Student: The site on depactin mixes exposed hydrophobic side chains with lysines and serines. How can a helical minibinder cover the greasy part while accommodating its charged and polar neighbors?

The target is: PQSGTALDENVKEEIRAFKMDQSKVKVPWMLLEIVQNDDRIDVVKVTKKAGPSDNLETLREELKQREVVYFVLDYEPSEEKRAKHNIPKGKTYPLTCFWSMETANIKLKMKYSSTVGTLKSATSTLKTYLEAHDFDDLSEEAIGDKIKNF

The starting binder is: SDEDDEADFRRILPLYLIIRDRKERKGKLSGPEDLRLAKELIRLVEERLRKASPGEDTQALYDFYRYARERLDEAERNQ

Predicted starting complex, target first:
Amino acid sequence: PQSGTALDENVKEEIRAFKMDQSKVKVPWMLLEIVQNDDRIDVVKVTKKAGPSDNLETLREELKQREVVYFVLDYEPSEEKRAKHNIPKGKTYPLTCFWSMETANIKLKMKYSSTVGTLKSATSTLKTYLEAHDFDDLSEEAIGDKIKNF
Amino acid sequence: SDEDDEADFRRILPLYLIIRDRKERKGKLSGPEDLRLAKELIRLVEERLRKASPGEDTQALYDFYRYARERLDEAERNQ
């Protein structure tokens, strides 16, 4: 079921581009947020795209600054995880996450929680969805538990 | 007031999350406990909506209401 929050007109194309590995500039992650458009309608919008120097650590720095946010990440397992599970070097697992600090404002938590259906619709081509409240929820163990074909 | 709103939301959000987690884990809602949970979420959301101020942003509340309604219908079908 979709929420009353809509998708920004560009989100579907931005997710498609994120999934395709054809750009000379890889985008390891993107942030999505609920914002008001010109008509005062709440929409899910890509508000930041990773650049060439970004990685998982720069994503973590962005998450520290936000009570709530959605993100997509082209997750690449560590060497240790690859060895344990016989995963080829370079193999990645695109995922969608709802980041929500335990201390986040309750109204923000409600707004983002109620909009997860819209997020999942926009990111349905990415196989894995998870919710995280702290960085333990984004450990390789936690992510691996959510990936079906890991 | 904002404080009254927050108290109501602190009752509503956890219940929604419990129901959602049960749905995701089980695939289908069924049985007396799932019925009870869906009915309670409906009740809490309806009570909060009746208290809503003119101009209040009630979008999330209506989203939760629709979700709870769908889950109630599901649980009733699976009796």

Tutor: Every structure and binding effect here is predicted, not measured. Let's label target residues as such; all others belong to the binder.

Student: In helix 1, L13 rests on target I106, K109 and M110. Loop residue D57 pairs with target K111, near target D42. Would predicted binding be better or worse after L13Q/D57Y?

Tutor: Far worse, apparently. The pose changes, and neither new residue keeps a steady contact. Losing hydrophobic packing, the salt bridge or both could explain it.

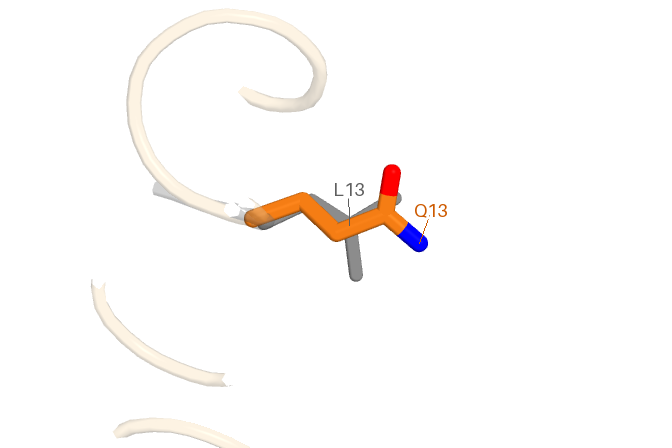
L13Q, with the old binder overlaid on the new pose, old side chain gray and new orange; target residues, blue in close-ups, are too distant to appear. Throughout, dashed lines are the polar contacts of just the one model drawn; only those that persist from model to model count as bonds in the text.

Student: Can I order L13Y/P32A without expecting weaker binding? It changes the same leucine and a helix 2 proline with no steady contact.

Tutor: Yes, predicted binding holds steady. Y13 keeps leucine's partners and adds target S113, so a ring seems to fit, though D57 loses its salt bridge. We keep the starting design.

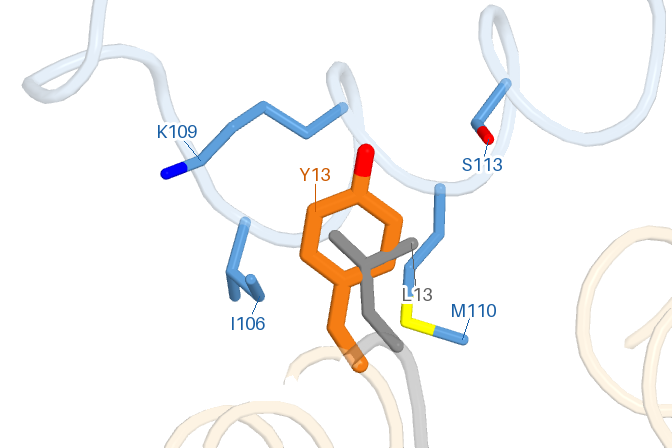
L13Y beside target I106, K109, M110 and S113.

Student: R10 lies against target I106, Y16 grazes target S113, and E40 has no steady partner. Is R10Y/Y16F/E40K predicted to be tolerated?

Tutor: No, modelled affinity falls sharply. No reliable pose emerges, so contacts cannot identify the cause.

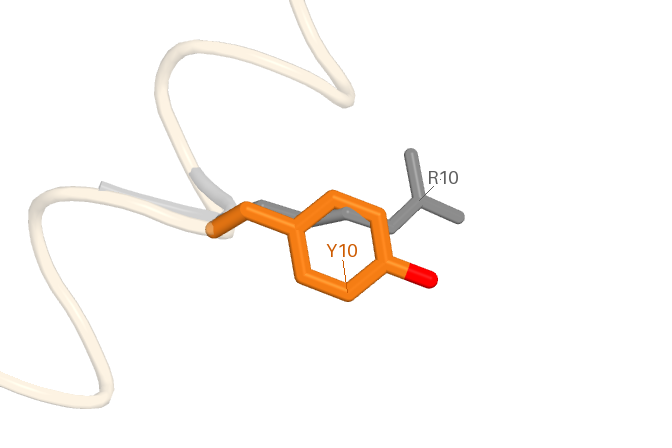
R10Y, with the old binder overlaid on the new pose and no target residue within range.

Student: F9 touches target I106, K107 and M110. With L13 and Y16 placed as before, should F9D/L13Y/Y16F bind better or worse?

Tutor: Better, by prediction, making it the best design so far. D9 still touches target I106 and M110, Y13 adds target S113, and F16 only grazes that serine. E56 gains a salt bridge to target K107. Broader packing and an acid near the lysines may help, but no mutation earns the credit alone.

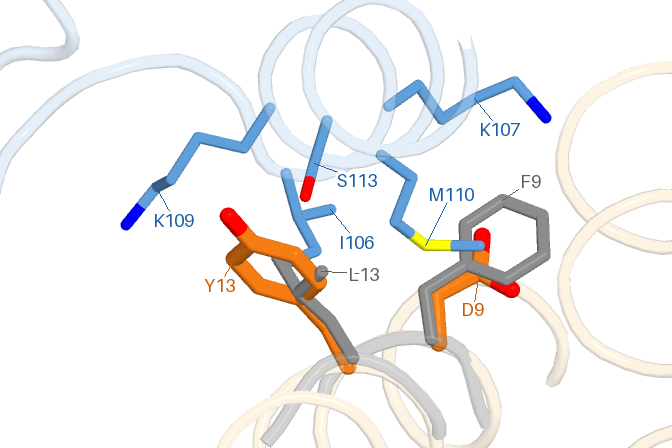
L13Y and F9D with target I106, K107, K109, M110 and S113.

Student: I12 brushes target M110, while Y62 and R66 lack steady contacts. Can I order I12A/Y62Q/R66N and expect to keep binding?

Tutor: Yes, computed binding is similar, though these mutations aren't carried forward. A12 loses its contact, and Q62 and N66 merely skim target S3 and P1, respectively. These positions look peripheral.

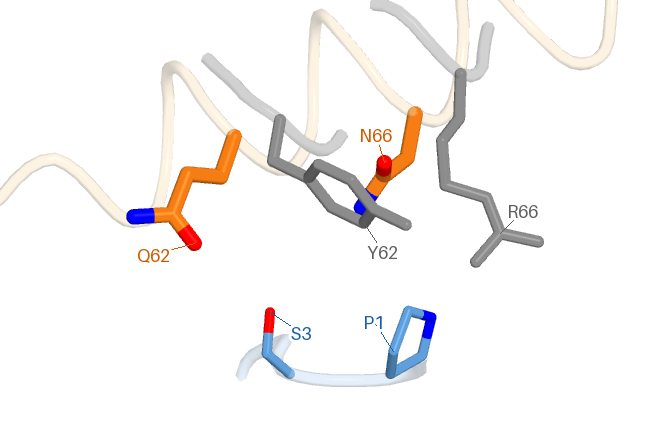
R66N and Y62Q near target P1 and S3.

Student: In helix 3, A60 meets target M110, and D63 hydrogen-bonds to target S114 and the backbone of target G4. Is A60F/D63N expected to preserve affinity?

Tutor: No, predicted affinity drops. F60 still meets target M110 and N63 bonds to target T5 and S114, but E56 and D57 lose their salt bridges. The bulkier ring or altered hydrogen bonding may displace their loop.

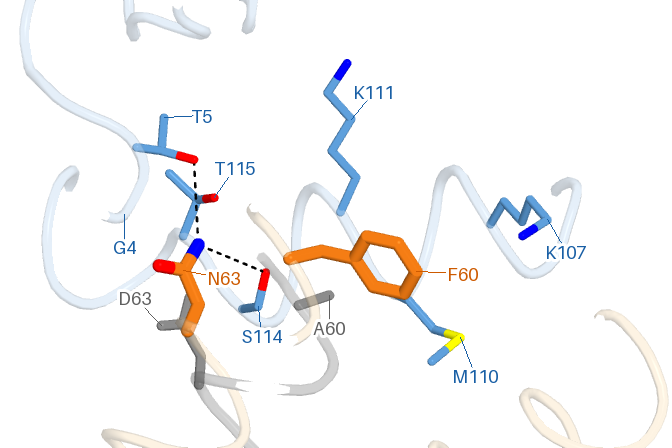
D63N and A60F amid target G4, T5, K107, M110, K111 and S114.

Student: E56 and D57 pair with target K107 and K111, respectively. Does E56W/D57R make modelled binding better or worse?

Tutor: Much worse. The pose shifts, W56 lies across target K107, M110 and K111, and R57 makes only glancing contact. The added packing probably cannot replace two salt bridges, especially with a positive charge now near the lysines.

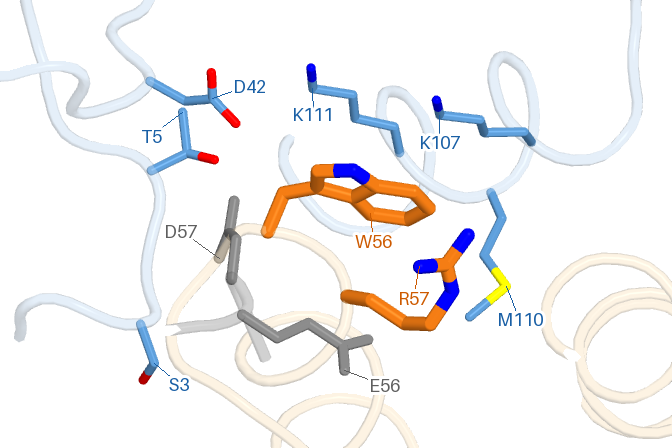
E56W and D57R near target D42, K107, M110 and K111, with the old binder overlaid on the new pose.

Student: D9 touches target I106 and M110, F16 skims target S113, and R20 pairs with target E131. Can I order D9W/F16S/R20K without expecting a loss?

Tutor: No, predicted binding drops steeply, with no dependable pose. Tryptophan might crowd the patch, or lysine might lack arginine's reach, but the effects can't be separated.

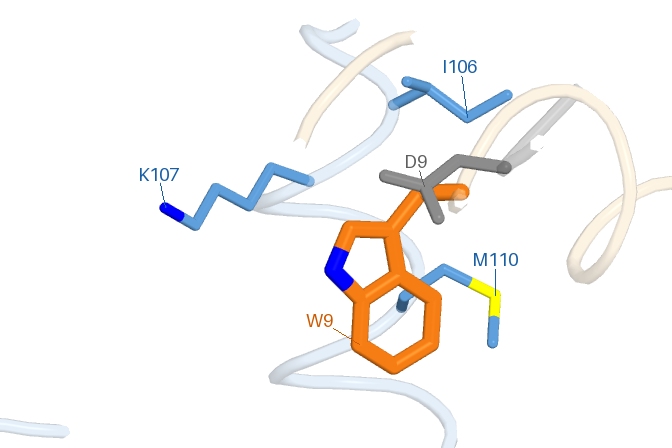
D9W beside target I106, K107 and M110.

Student: Neither L37 in helix 2 nor Y62 steadily contacts the target. Is L37N/Y62Q predicted to be tolerated?

Tutor: Yes, and computed affinity even improves slightly, so this becomes the best design so far. Neither new residue makes a steady contact, leaving the gain unexplained.

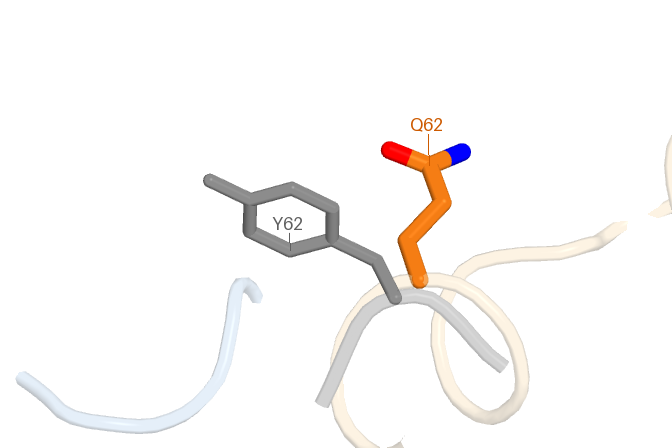
Y62Q, with no target residue close enough to draw.

Student: Y13 covers target I106, K109 and M110 and hydrogen-bonds to target S113. E6 grazes target I106, and D5 has no steady partner. Should D5W/E6Y/Y13N bind better or worse?

Tutor: Far worse in the prediction, with no trustworthy pose. Small, polar asparagine probably covers the patch poorly, as glutamine seems to, although the new aromatics may contribute.

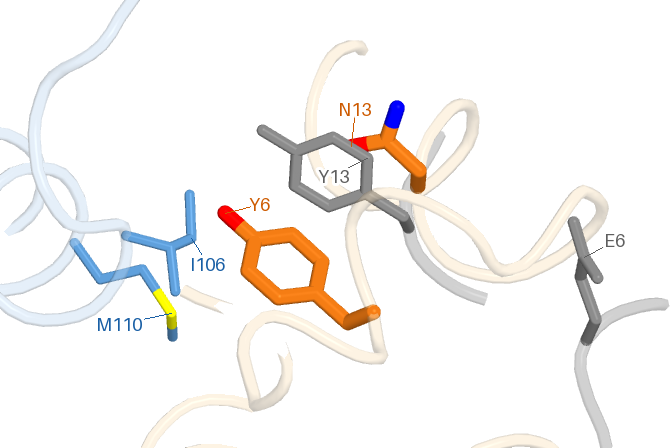
Y13N and E6Y near target I106 and M110, with the old binder overlaid on the new pose.

Student: Q59 rests against target G4, and D63 hydrogen-bonds to target S114. Can I order Q59L/D63L and expect binding to hold?

Tutor: No, modelled binding drops. L59 touches target Q2 and G4. L63 touches target S114, but its side chain cannot hydrogen-bond, and D57 loses its salt bridge. This polar edge probably prefers polar partners.

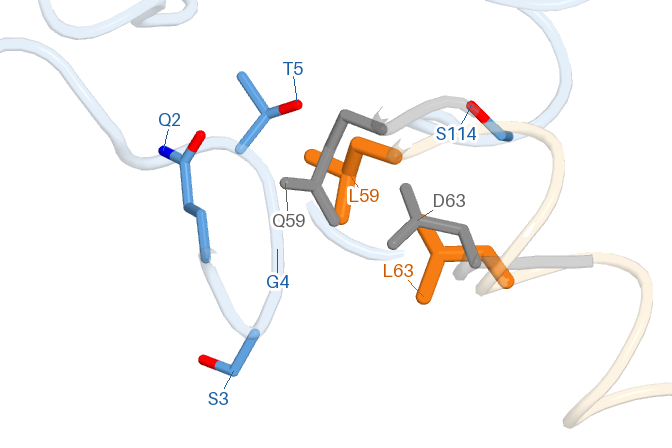
Q59L and D63L with target Q2, S3, G4, T5 and S114.

Student: D4 lacks steady contacts, R10 touches target I106 near target K109, and E24 pairs with target K120. Is D4E/R10K/E24D tolerated without a predicted loss?

Tutor: Not quite: computed affinity slips slightly. K10 keeps the packing without the close like charge, but D24 loses the salt bridge, perhaps because aspartate is shorter.

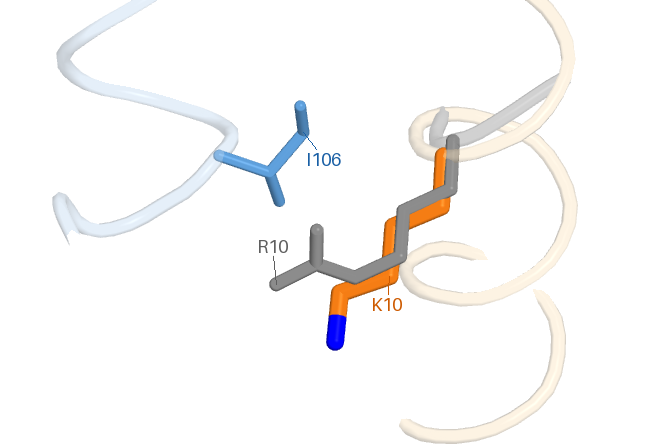
R10K beside target I106.

Student: D57 pairs with target K111, and A60 sits against target M110. Would predicted binding be better or worse after D57V/A60V?

Tutor: Far worse. V57 only brushes target K107, while V60 touches target M110 and K111. E56 switches to target K111, L61 leaves target M110, and D63 loses its hydrogen bond to target S114. The missing acid or valine's branched bulk may unsettle helix 3.

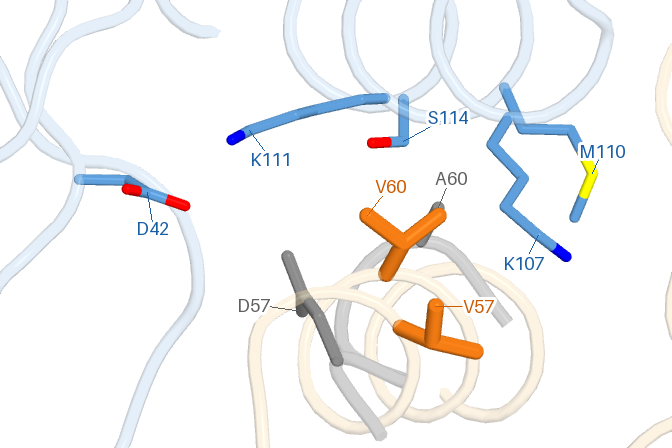
A60V and D57V among target D42, K107, M110, K111 and S114.

Student: R20 bonds to target S113 and E131, while F64 lies on target M110 and S114. Can I order R20K/F64Y without expecting weaker binding?

Tutor: No, a large loss is predicted, and the pose is uncertain. Lysine may not reproduce arginine's multiple bonds, or tyrosine may bury an unpaired hydroxyl. Both variants containing R20K fare badly, but neither isolates it.

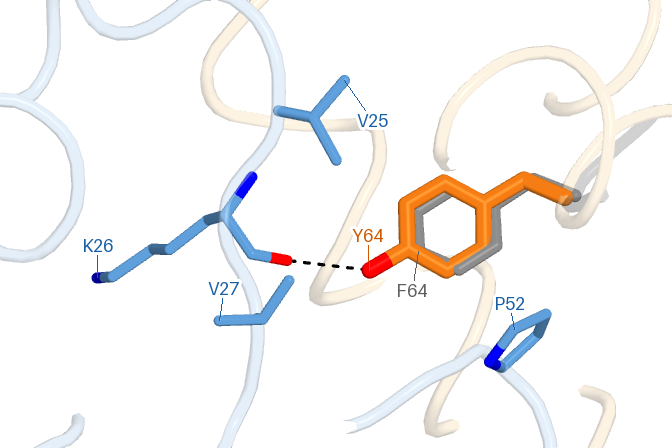
F64Y near target V25, K26, V27 and P52, with the old binder overlaid on the new pose.

Student: R10 still touches target I106 near target K109, and P14 has no steady contact. Is R10K/P14A expected to be tolerated?

Tutor: Yes, predicted affinity even rises slightly, giving a new best design so far. K10 keeps the packing and avoids the close like charge, while replacing proline may steady helix 1. Either could contribute.

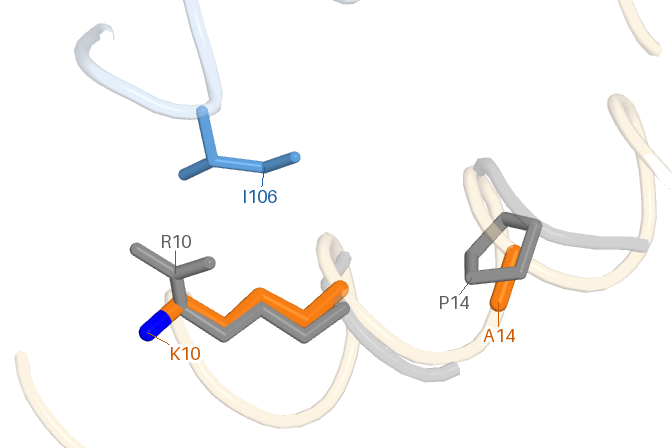
R10K and P14A with target I106.

Student: K10 touches target I106, while D4 and D5 lack steady partners. Should D4E/D5N/K10R bind better or worse?

Tutor: Neither; predicted binding is similar, so these mutations aren't kept. E4 and N5 make no steady contact, and R10 again approaches target K109, suggesting that this repulsion matters little.

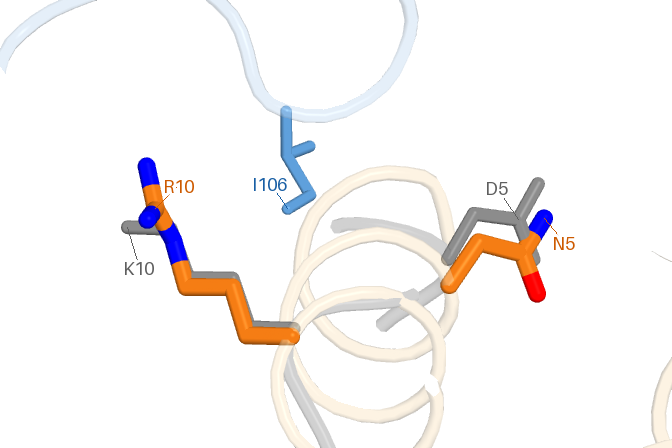
K10R and D5N with target I106.

Student: Which design is best overall?

Tutor: The one carrying F9D/R10K/L13Y/P14A/Y16F/L37N/Y62Q. It is predicted to bind far better than the start, with a confidently modelled interface.

Its sequence is: SDEDDEADDKRIYALFLIIRDRKERKGKLSGPEDLRNAKELIRLVEERLRKASPGEDTQALQDFYRYARERLDEAERNQ

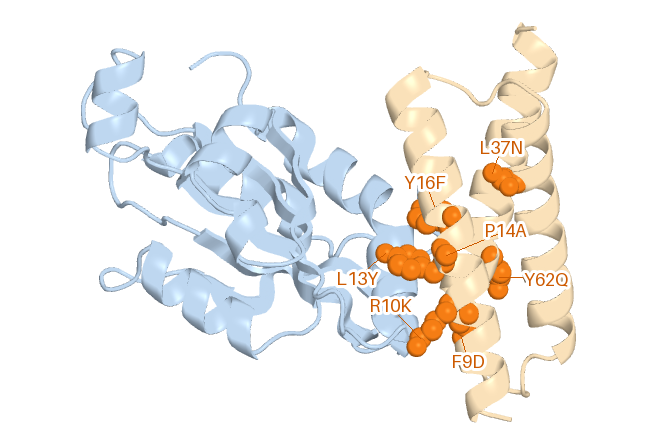
The final complex, with the target pale blue, the binder pale orange and side chains that differ from the start as orange spheres.

Student: What does this target want from a binder?

Tutor: The predictions favor hydrophobic cover over target I106 and M110. Y13 spans both, as leucine also can, while A60, L61 and F64 surround the methionine. Lysine or arginine at position 10 adds contact with the isoleucine.

Around that patch, they favor complementary charges and hydrogen bonds: D9 and E56 for target K107, D57 for target K111, R20 for target E131, and D63 for target S3, S114 and the backbone of target G4.

They disfavor variants with polar amides at position 13, larger residues at 60, lysine at 20, or replacements for the acids at 56, 57 and 63. Those mutations all come with others, so each warning remains an inference.